The binder covered a surface of a nuclear transport factor 2 family protein from Dyella where helices, strands and loops come together. Aromatic side chains lined part of this surface, with polar groups and stretches of backbone around them.

Target sequence: MDAEIALPLLETYAAAWSEPDSVKRLKMLEATWVADGTYYDPHVEVVGHQALADYMQGFQGNVPGGHFVYTTKPDGHHNFFRTHWKLLNEAKATLHVGTSFVQFTEEGRIARVTGFFGEPAAA

Starting binder, an 84-residue minibinder: LLEEAFKIANSYSGAVKRELYAVLMRVAFAPELEEEAKRELNEILERLKEFVKKNPGDPEALRKKARESYAEVDRVIKEAVRRQ

Backbone model:
């Protein structure tokens, strides 16, 4: 999958984390994810558009004004991409960083995101 | 409260930073909780912030407090979810 095709989908997905309108947020996920796509972070496994939209609502309540930006150009091979991101507050100060791995279907929709929080530990 | 705690954690490095962040990210990604549980989480975060401010040069104490705070946060969230 070409990075030029993947990047708009990844940006729309990232923007959903800070979209306050629940109807619009769900539509953003429907446009970018397969219906049975699975989101992972260290604490949860979340399946499907509505469940992920609800999880994002919880995040917005916990981190008002929080939003994500990519800090590197996402790159990948086959249908797998790696992304690096910052969690920013409303004033654009960095709250945290992380890495997420994304798997696309052959049809160009997100099937899986696996998130890791923070910088890797040094060897 | 959480945002202020992130700023404090950002001033550290290494294992201390990672362990402080683990607490904060557990709270940041908590599901929607009832008010009693939210209040308990805020109390845990306030105690952690006060401890960090009073012990800035003691990385082992900070790491221990961070791990204890994580366990408290994790317990509060899991119990609240079970009730809901």
């Amino acid at each position: 999958m070409d990075a030029e095709i993947a990047l708009p989908l990844l940006e729309t997905y990232a923007a959903a984390w800070s979209e306050p309108d629940s109807v619009k947020r769900l539509k953003m996920l429907e446009a970018t994810w397969v219906a049975d796509g699975t989101y992972y972070d260290p604490h949860v496994e979340v399946v499907g558009h509505q469940a992920l939209a609800d999880y994002m609502q919880g995040f917005q309540g916990n981190v008002p004004g929080g939003h994500f930006v990519y800090t590197t150009k996402p790159d990948g091979h086959h249908n797998f991409f790696r992304t690096h991101w910052k969690l920013l507050n409303e004033a654009k100060a960095t709250l945290h960083v992380g890495t997420s791995f994304v798997q696309f279907t052959e049809e160009g929709r997100i099937a899986r995101v696996t998130g890791f929080f923070g910088e890797p530990a040094a060897a | 409260l959480l945002e202020e705690a992130f700023k404090i954690a950002n001033s550290y490095s290494g294992a201390v930073k990672r362990e402080l962040y683990a607490v904060l990210m557990r709270v940041a990604f908590a599901p929607e909780l009832e008010e009693e549980a939210k209040r308990e989480l805020n109390e845990i975060l306030e105690r952690l912030k006060e401890f960090v401010k009073k012990n800035p040069g003691d990385p082992e104490a900070l790491r221990k407090k961070a791990r204890e705070s994580y366990a408290e946060v994790d317990r509060v969230i899991k119990e609240a979810v079970r009730r809901q």

All structures and binding outcomes described here were predicted by computer, and none was measured.

In the starting complex, the binder's first helix placed E3 against target N89, with a hydrogen bond, and F6 against target L95 and H96. From the second helix, R18 touched target A121, Y21 lay against H96 and hydrogen-bonded to the L95 backbone, M25 met H96 and F117, and F29 sat among W17, Y55, F59 and F117. Binder R26 and Y70 both rested on target H43, while the backbone of binder V27, A28 and A30 hydrogen-bonded to target N62. Each trial was compared with the parent sequence, meaning the best design up to that point.

Trial 1 introduced A5L+I8L, and predicted affinity was much higher. Neither position, both in the first helix, had a lasting contact with the target before or after, so the contacts did not explain the gain. Leucine suits helices and may have improved the binder's own packing. Both replacements entered the parent sequence.

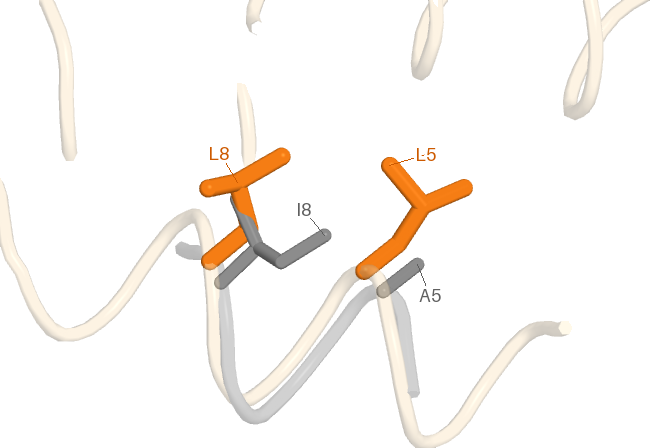
A5L+I8L, with no target residue near enough to draw; in the close-ups, old side chains are gray, new ones orange and target residues blue. The close-ups each come from a single predicted structure, whose polar contacts are dashed; the text goes by what most predictions agree on, which may be fewer bonds.

In trial 2, E3D+F6Y was computed to be strongly unfavorable. Binder E3 had rested on target N89 and F6 on target L95, but the variant could not be placed reliably on the target. Aspartate has a shorter reach than glutamate, and tyrosine adds a polar hydroxyl to the ring. Either might have disturbed the seating of the first helix, and the pair was discarded.

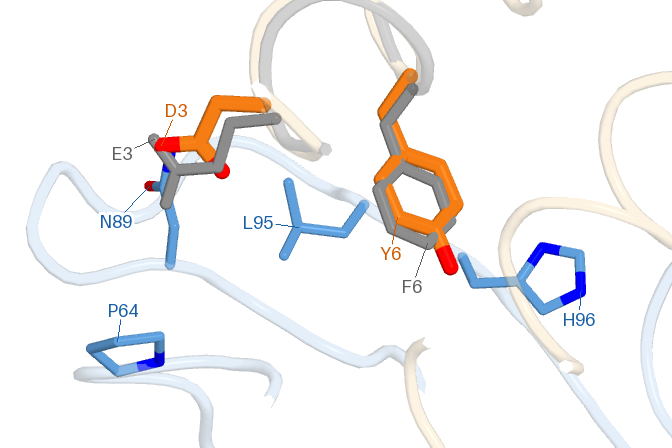
E3D+F6Y with target P64, N89, L95 and H96.

With K7L+E32Q, in trial 3, predicted binding was improved. Binder K7 had made no persistent contact, whereas L7 packed against target L95, and the neighboring F6 picked up a contact with target H96. In the loop after the second helix, E32 had hydrogen-bonded to target Q57, while Q32 only grazed Q57 and G58. The new nonpolar pairing of leucines was a plausible source of the gain, although it was not tested alone. Both replacements were kept.

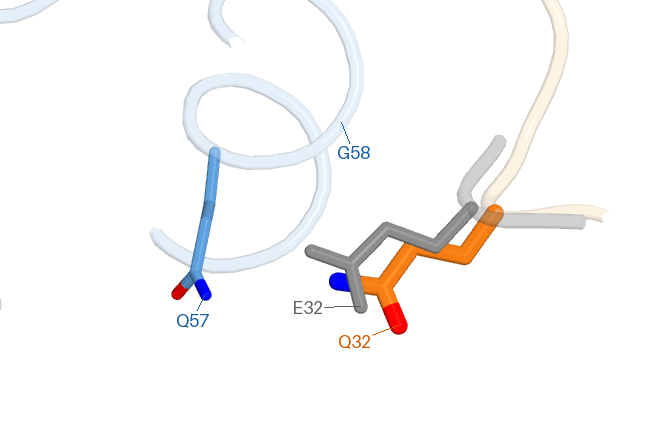
E32Q with target Q57 and G58.

Trial 4 made L20I+Y21S in the second helix, and predicted binding was greatly improved. Position 20 stayed out of the interface. Binder Y21 had packed on target H96 and hydrogen-bonded to the L95 backbone, but the small S21 scarcely reached H96. Meanwhile, binder N10 formed hydrogen bonds to the backbone of target T94 and L95, and Y70 lost its contact with H43. Removing the bulky ring may have given N10 access to that backbone. The parent sequence took both replacements.

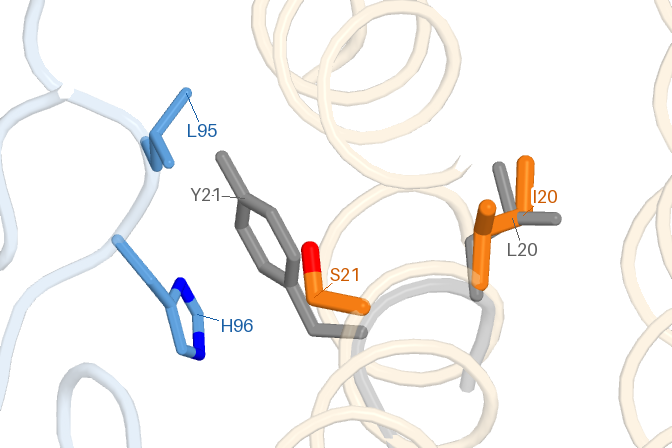
L20I+Y21S with target L95 and H96.

For N10D+V27E, in trial 5, predicted affinity was much lower. Binder D10 lost the hydrogen bonds that N10 had made to target T94 and L95, while E27 kept the backbone bond to target N62. An asparagine amide can donate hydrogen bonds to backbone carbonyls and a charged aspartate cannot, which could account for the lost contact. The added charge at position 27 may also have contributed. Neither replacement was retained.

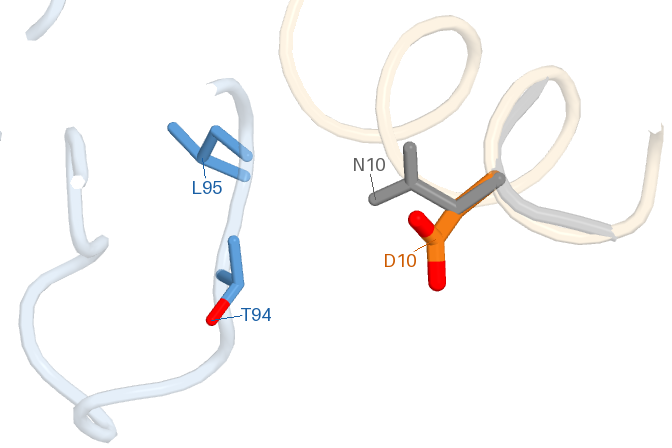
N10D with target T94 and L95.

Trial 6 tested L2R+E3Q, which was computed to be unfavorable. Binder L2 had only brushed target N62 and V63, whereas R2 hydrogen-bonded to the N62 backbone. Q3 preserved the hydrogen bond to target N89 but now packed against L95, and binder L7 lost its own contact there. The extra hydrogen bond apparently did not compensate for the rearrangement, and the parent sequence stood.

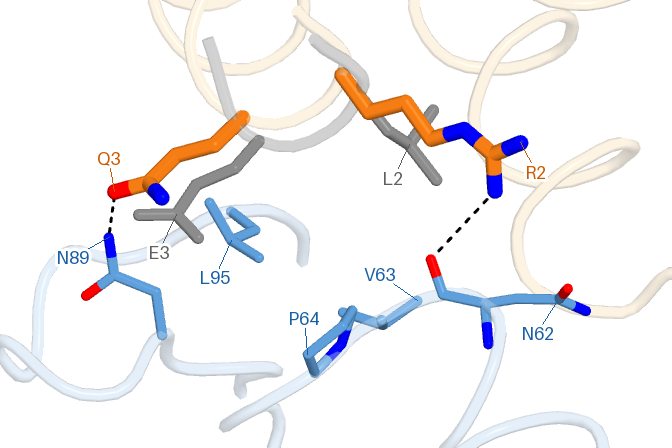
L2R+E3Q with target N62, V63, P64, N89 and L95.

In trial 7, E3A+F29Q sharply reduced predicted binding. Binder A3 touched target L95 but could not hydrogen-bond to N89 as the glutamate had. Q29 still packed on target Y55 and F117 and made a backbone hydrogen bond with Y55, but it lost W17 and F59. A flexible polar chain was probably a poor substitute for a phenyl ring in this aromatic pocket, though the loss at N89 could have mattered too. The variant was set aside.

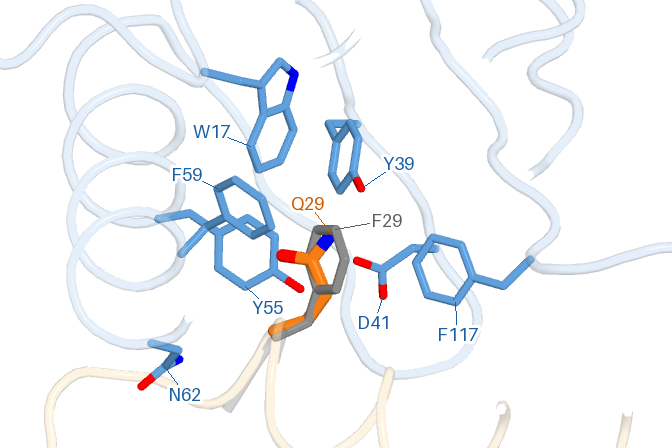
F29Q with target W17, Y39, D41, Y55, F59, N62 and F117.

Trial 8 combined N10W+Q32S, and predicted affinity was lower. Binder W10 spread across target T94, H96 and V97, replacing the asparagine's hydrogen bonds to the target backbone. In the loop, S32 gave up the contact that Q32 had been making with target G58. As in trial 5, the result suggested that a well-placed amide suited position 10, here even against a larger packing surface. The parent sequence was unchanged.

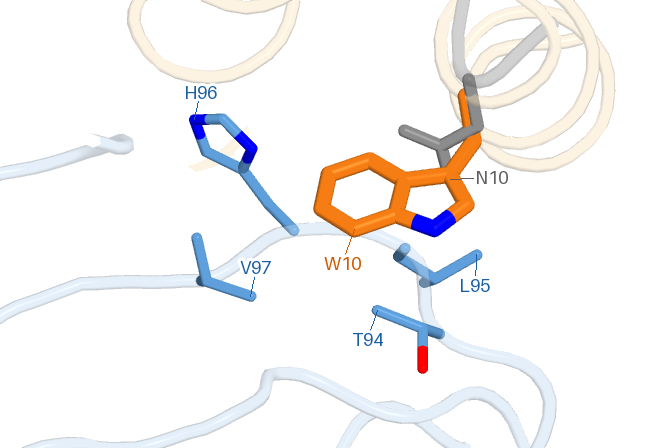
N10W with target T94, L95, H96 and V97.

F6I+F29V, in trial 9, was computed to be highly unfavorable. Binder I6 held on to target L95 but lost H96. V29 touched target H43, Y55 and F117 but no longer reached W17 or F59, and binder Y70 returned to H43. Both replacements exchanged a flat ring for a smaller branched side chain, so nonpolar character alone seemed insufficient at one or both sites. Neither was adopted.

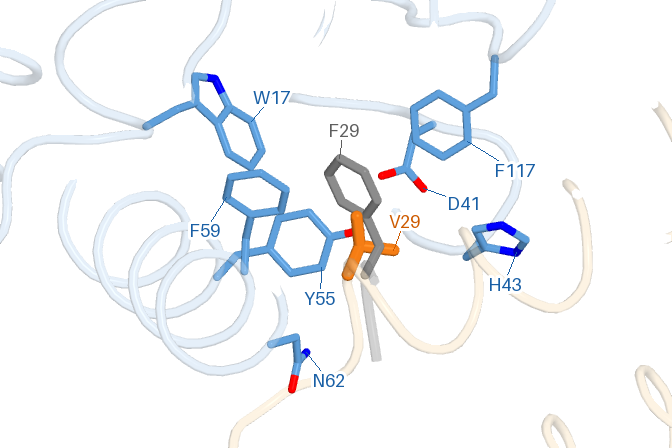
F29V with target W17, D41, H43, Y55, F59, N62 and F117.

Trial 10 paired L2Q+F29V, and predicted binding fell steeply. Binder L2 had lightly touched target N62 and V63, and F29 had occupied the aromatic pocket, but the variant had no trustworthy bound arrangement from which to read new contacts. The recurrence of F29V in a large loss cast suspicion on the valine without clearing Q2. The pair was dropped.

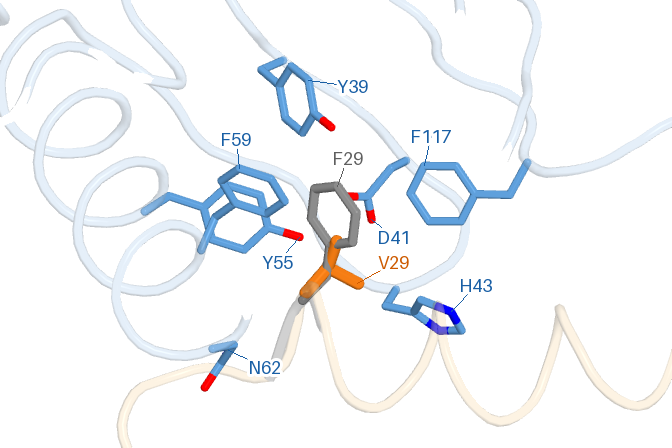
F29V with target Y39, D41, H43, Y55, F59, N62 and F117.

In trial 11, L2N+R18V gave lower predicted affinity. Binder N2 lacked even the leucine's faint contacts, and V18 did not reach target A121 as the long arginine had. Binder L1 now touched target V63, and E3 moved against L95 while L7 lost contact with it. As in trial 6, a change at position 2 accompanied a loss of the L7 contact, hinting that the first helix had shifted. The parent sequence was retained.

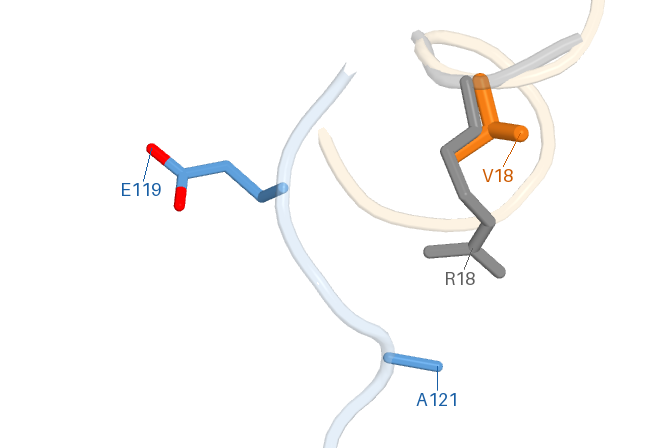
R18V with target E119 and A121.

Trial 12 introduced R26I+F29Y, and predicted binding was greatly reduced. Binder I26 still rested on target H43, and Y29 met W17, Y55, F59 and F117 just as the phenylalanine had. The contacts therefore left the loss unexplained. Burying the tyrosine hydroxyl, or removing the arginine's charge, might have carried a cost. Both replacements were rejected.

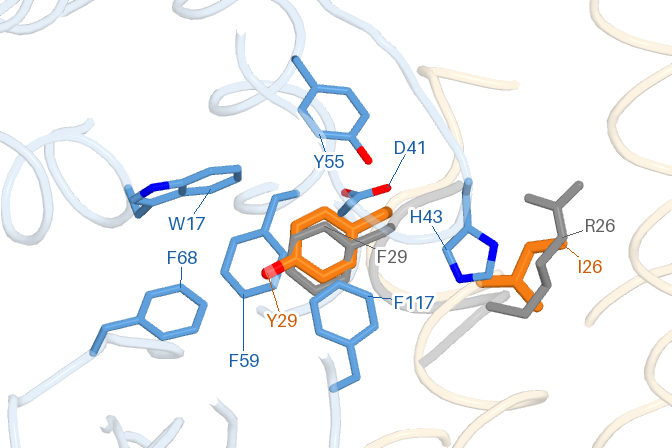
R26I+F29Y with target W17, D41, H43, Y55, F59, F68 and F117.

The combination R18V+V27H, in trial 13, was computed to be unfavorable. Binder V18 again failed to reach target A121, while H27 preserved the backbone hydrogen bond to target N62. Together with trial 11, this pointed to a modest role for the long R18 side chain, although R18V was never tried by itself. The parent sequence stayed as it was.

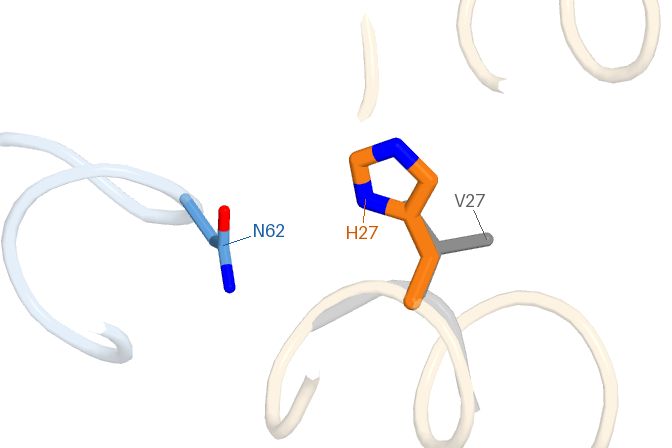
V27H with target N62.

With M25Q+F29L, in trial 14, predicted affinity was far lower. Binder Q25 kept target F117 but traded the methionine's packing on H96 for a hydrogen bond. L29 retained target Y55, F59 and F117 but lost W17, and binder E3 gained a contact with L95. Both replacements reduced the nonpolar surface offered to the target's rings, a likely reason for the loss. They were not carried forward.

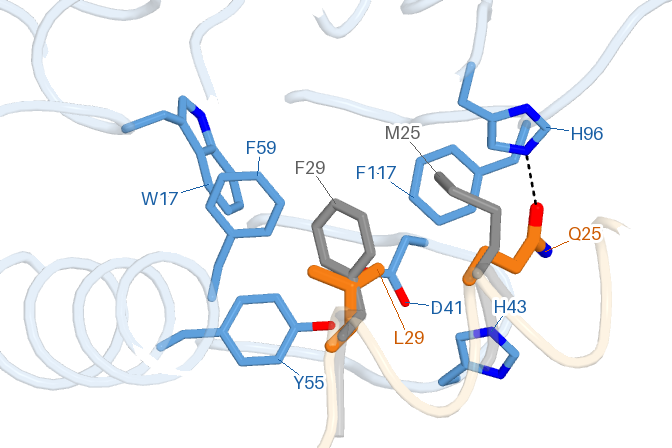
M25Q+F29L with target W17, D41, H43, Y55, F59, H96 and F117.

Trial 15 tested V27I+F29Y, and predicted binding was reduced. Binder I27 maintained the backbone bond to target N62, Y29 kept the phenylalanine's aromatic partners, and Y70 regained target H43. Again, no missing contact explained the result. The loss was smaller than in trial 12, suggesting that the accompanying replacement mattered as well as the tyrosine. This pair was also discarded.

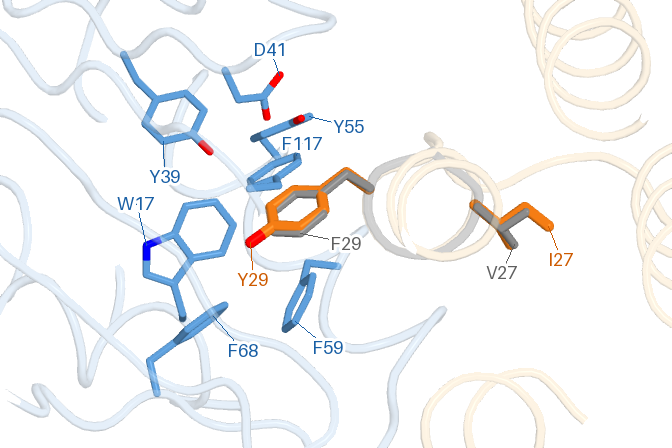
V27I+F29Y with target W17, Y39, D41, Y55, F59, F68 and F117.

In trial 16, S21M+D58N left predicted binding essentially unchanged. Binder M21 packed against target H96, which the serine had hardly reached, and Y70 again touched H43. Binder position 58, in a loop, remained away from the target. Position 21 thus appeared to accept a longer, flexible side chain, but the added contact brought no evident benefit, and the parent sequence was kept.

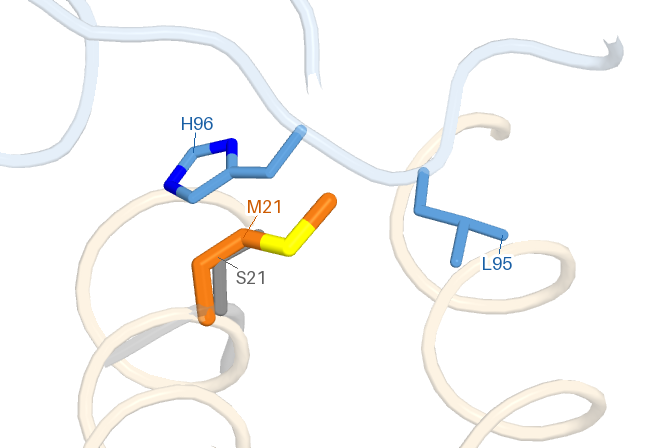
S21M with target L95 and H96.

The best design overall came from trial 4 and carried A5L+K7L+I8L+L20I+Y21S+E32Q. Its predicted binding was far better than that of the starting binder, and its interface was modelled with confidence.

Final sequence: LLEELFLLANSYSGAVKREISAVLMRVAFAPQLEEEAKRELNEILERLKEFVKKNPGDPEALRKKARESYAEVDRVIKEAVRRQ

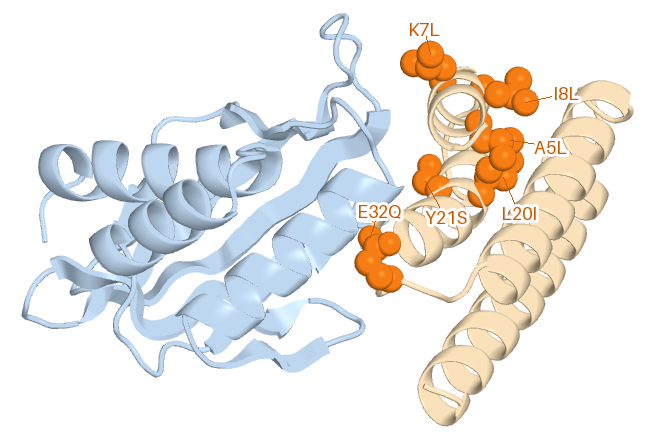
The whole final complex, with the target pale blue, the binder pale orange and side chains that differ from the start as orange spheres.

The predictions favored a binder with phenylalanine at position 29, among target W17, Y55, F59 and F117. Every variant with a smaller, polar or hydroxyl-bearing side chain there fared worse, although all replacements were made in pairs and individual effects remained inferences. Around target L95 and H96, the favored arrangement used the ring of F6 and the nonpolar L7 and M25, with the amide of N10 bonding to the T94 and L95 backbone. Serine or methionine at position 21 appeared preferable to tyrosine.

At the edges, the favored design kept E3 on target N89, the long R18 and R26 on A121 and H43, Q32 on G58, and the backbone of V27, A28 and A30 bonded to N62. It also retained L2 and gained leucines at positions 5 and 8, outside the interface. The predictions argued against shrinking the aromatic side chains, placing an acid or a bulky ring at position 10, and trading nonpolar packing for an extra hydrogen bond.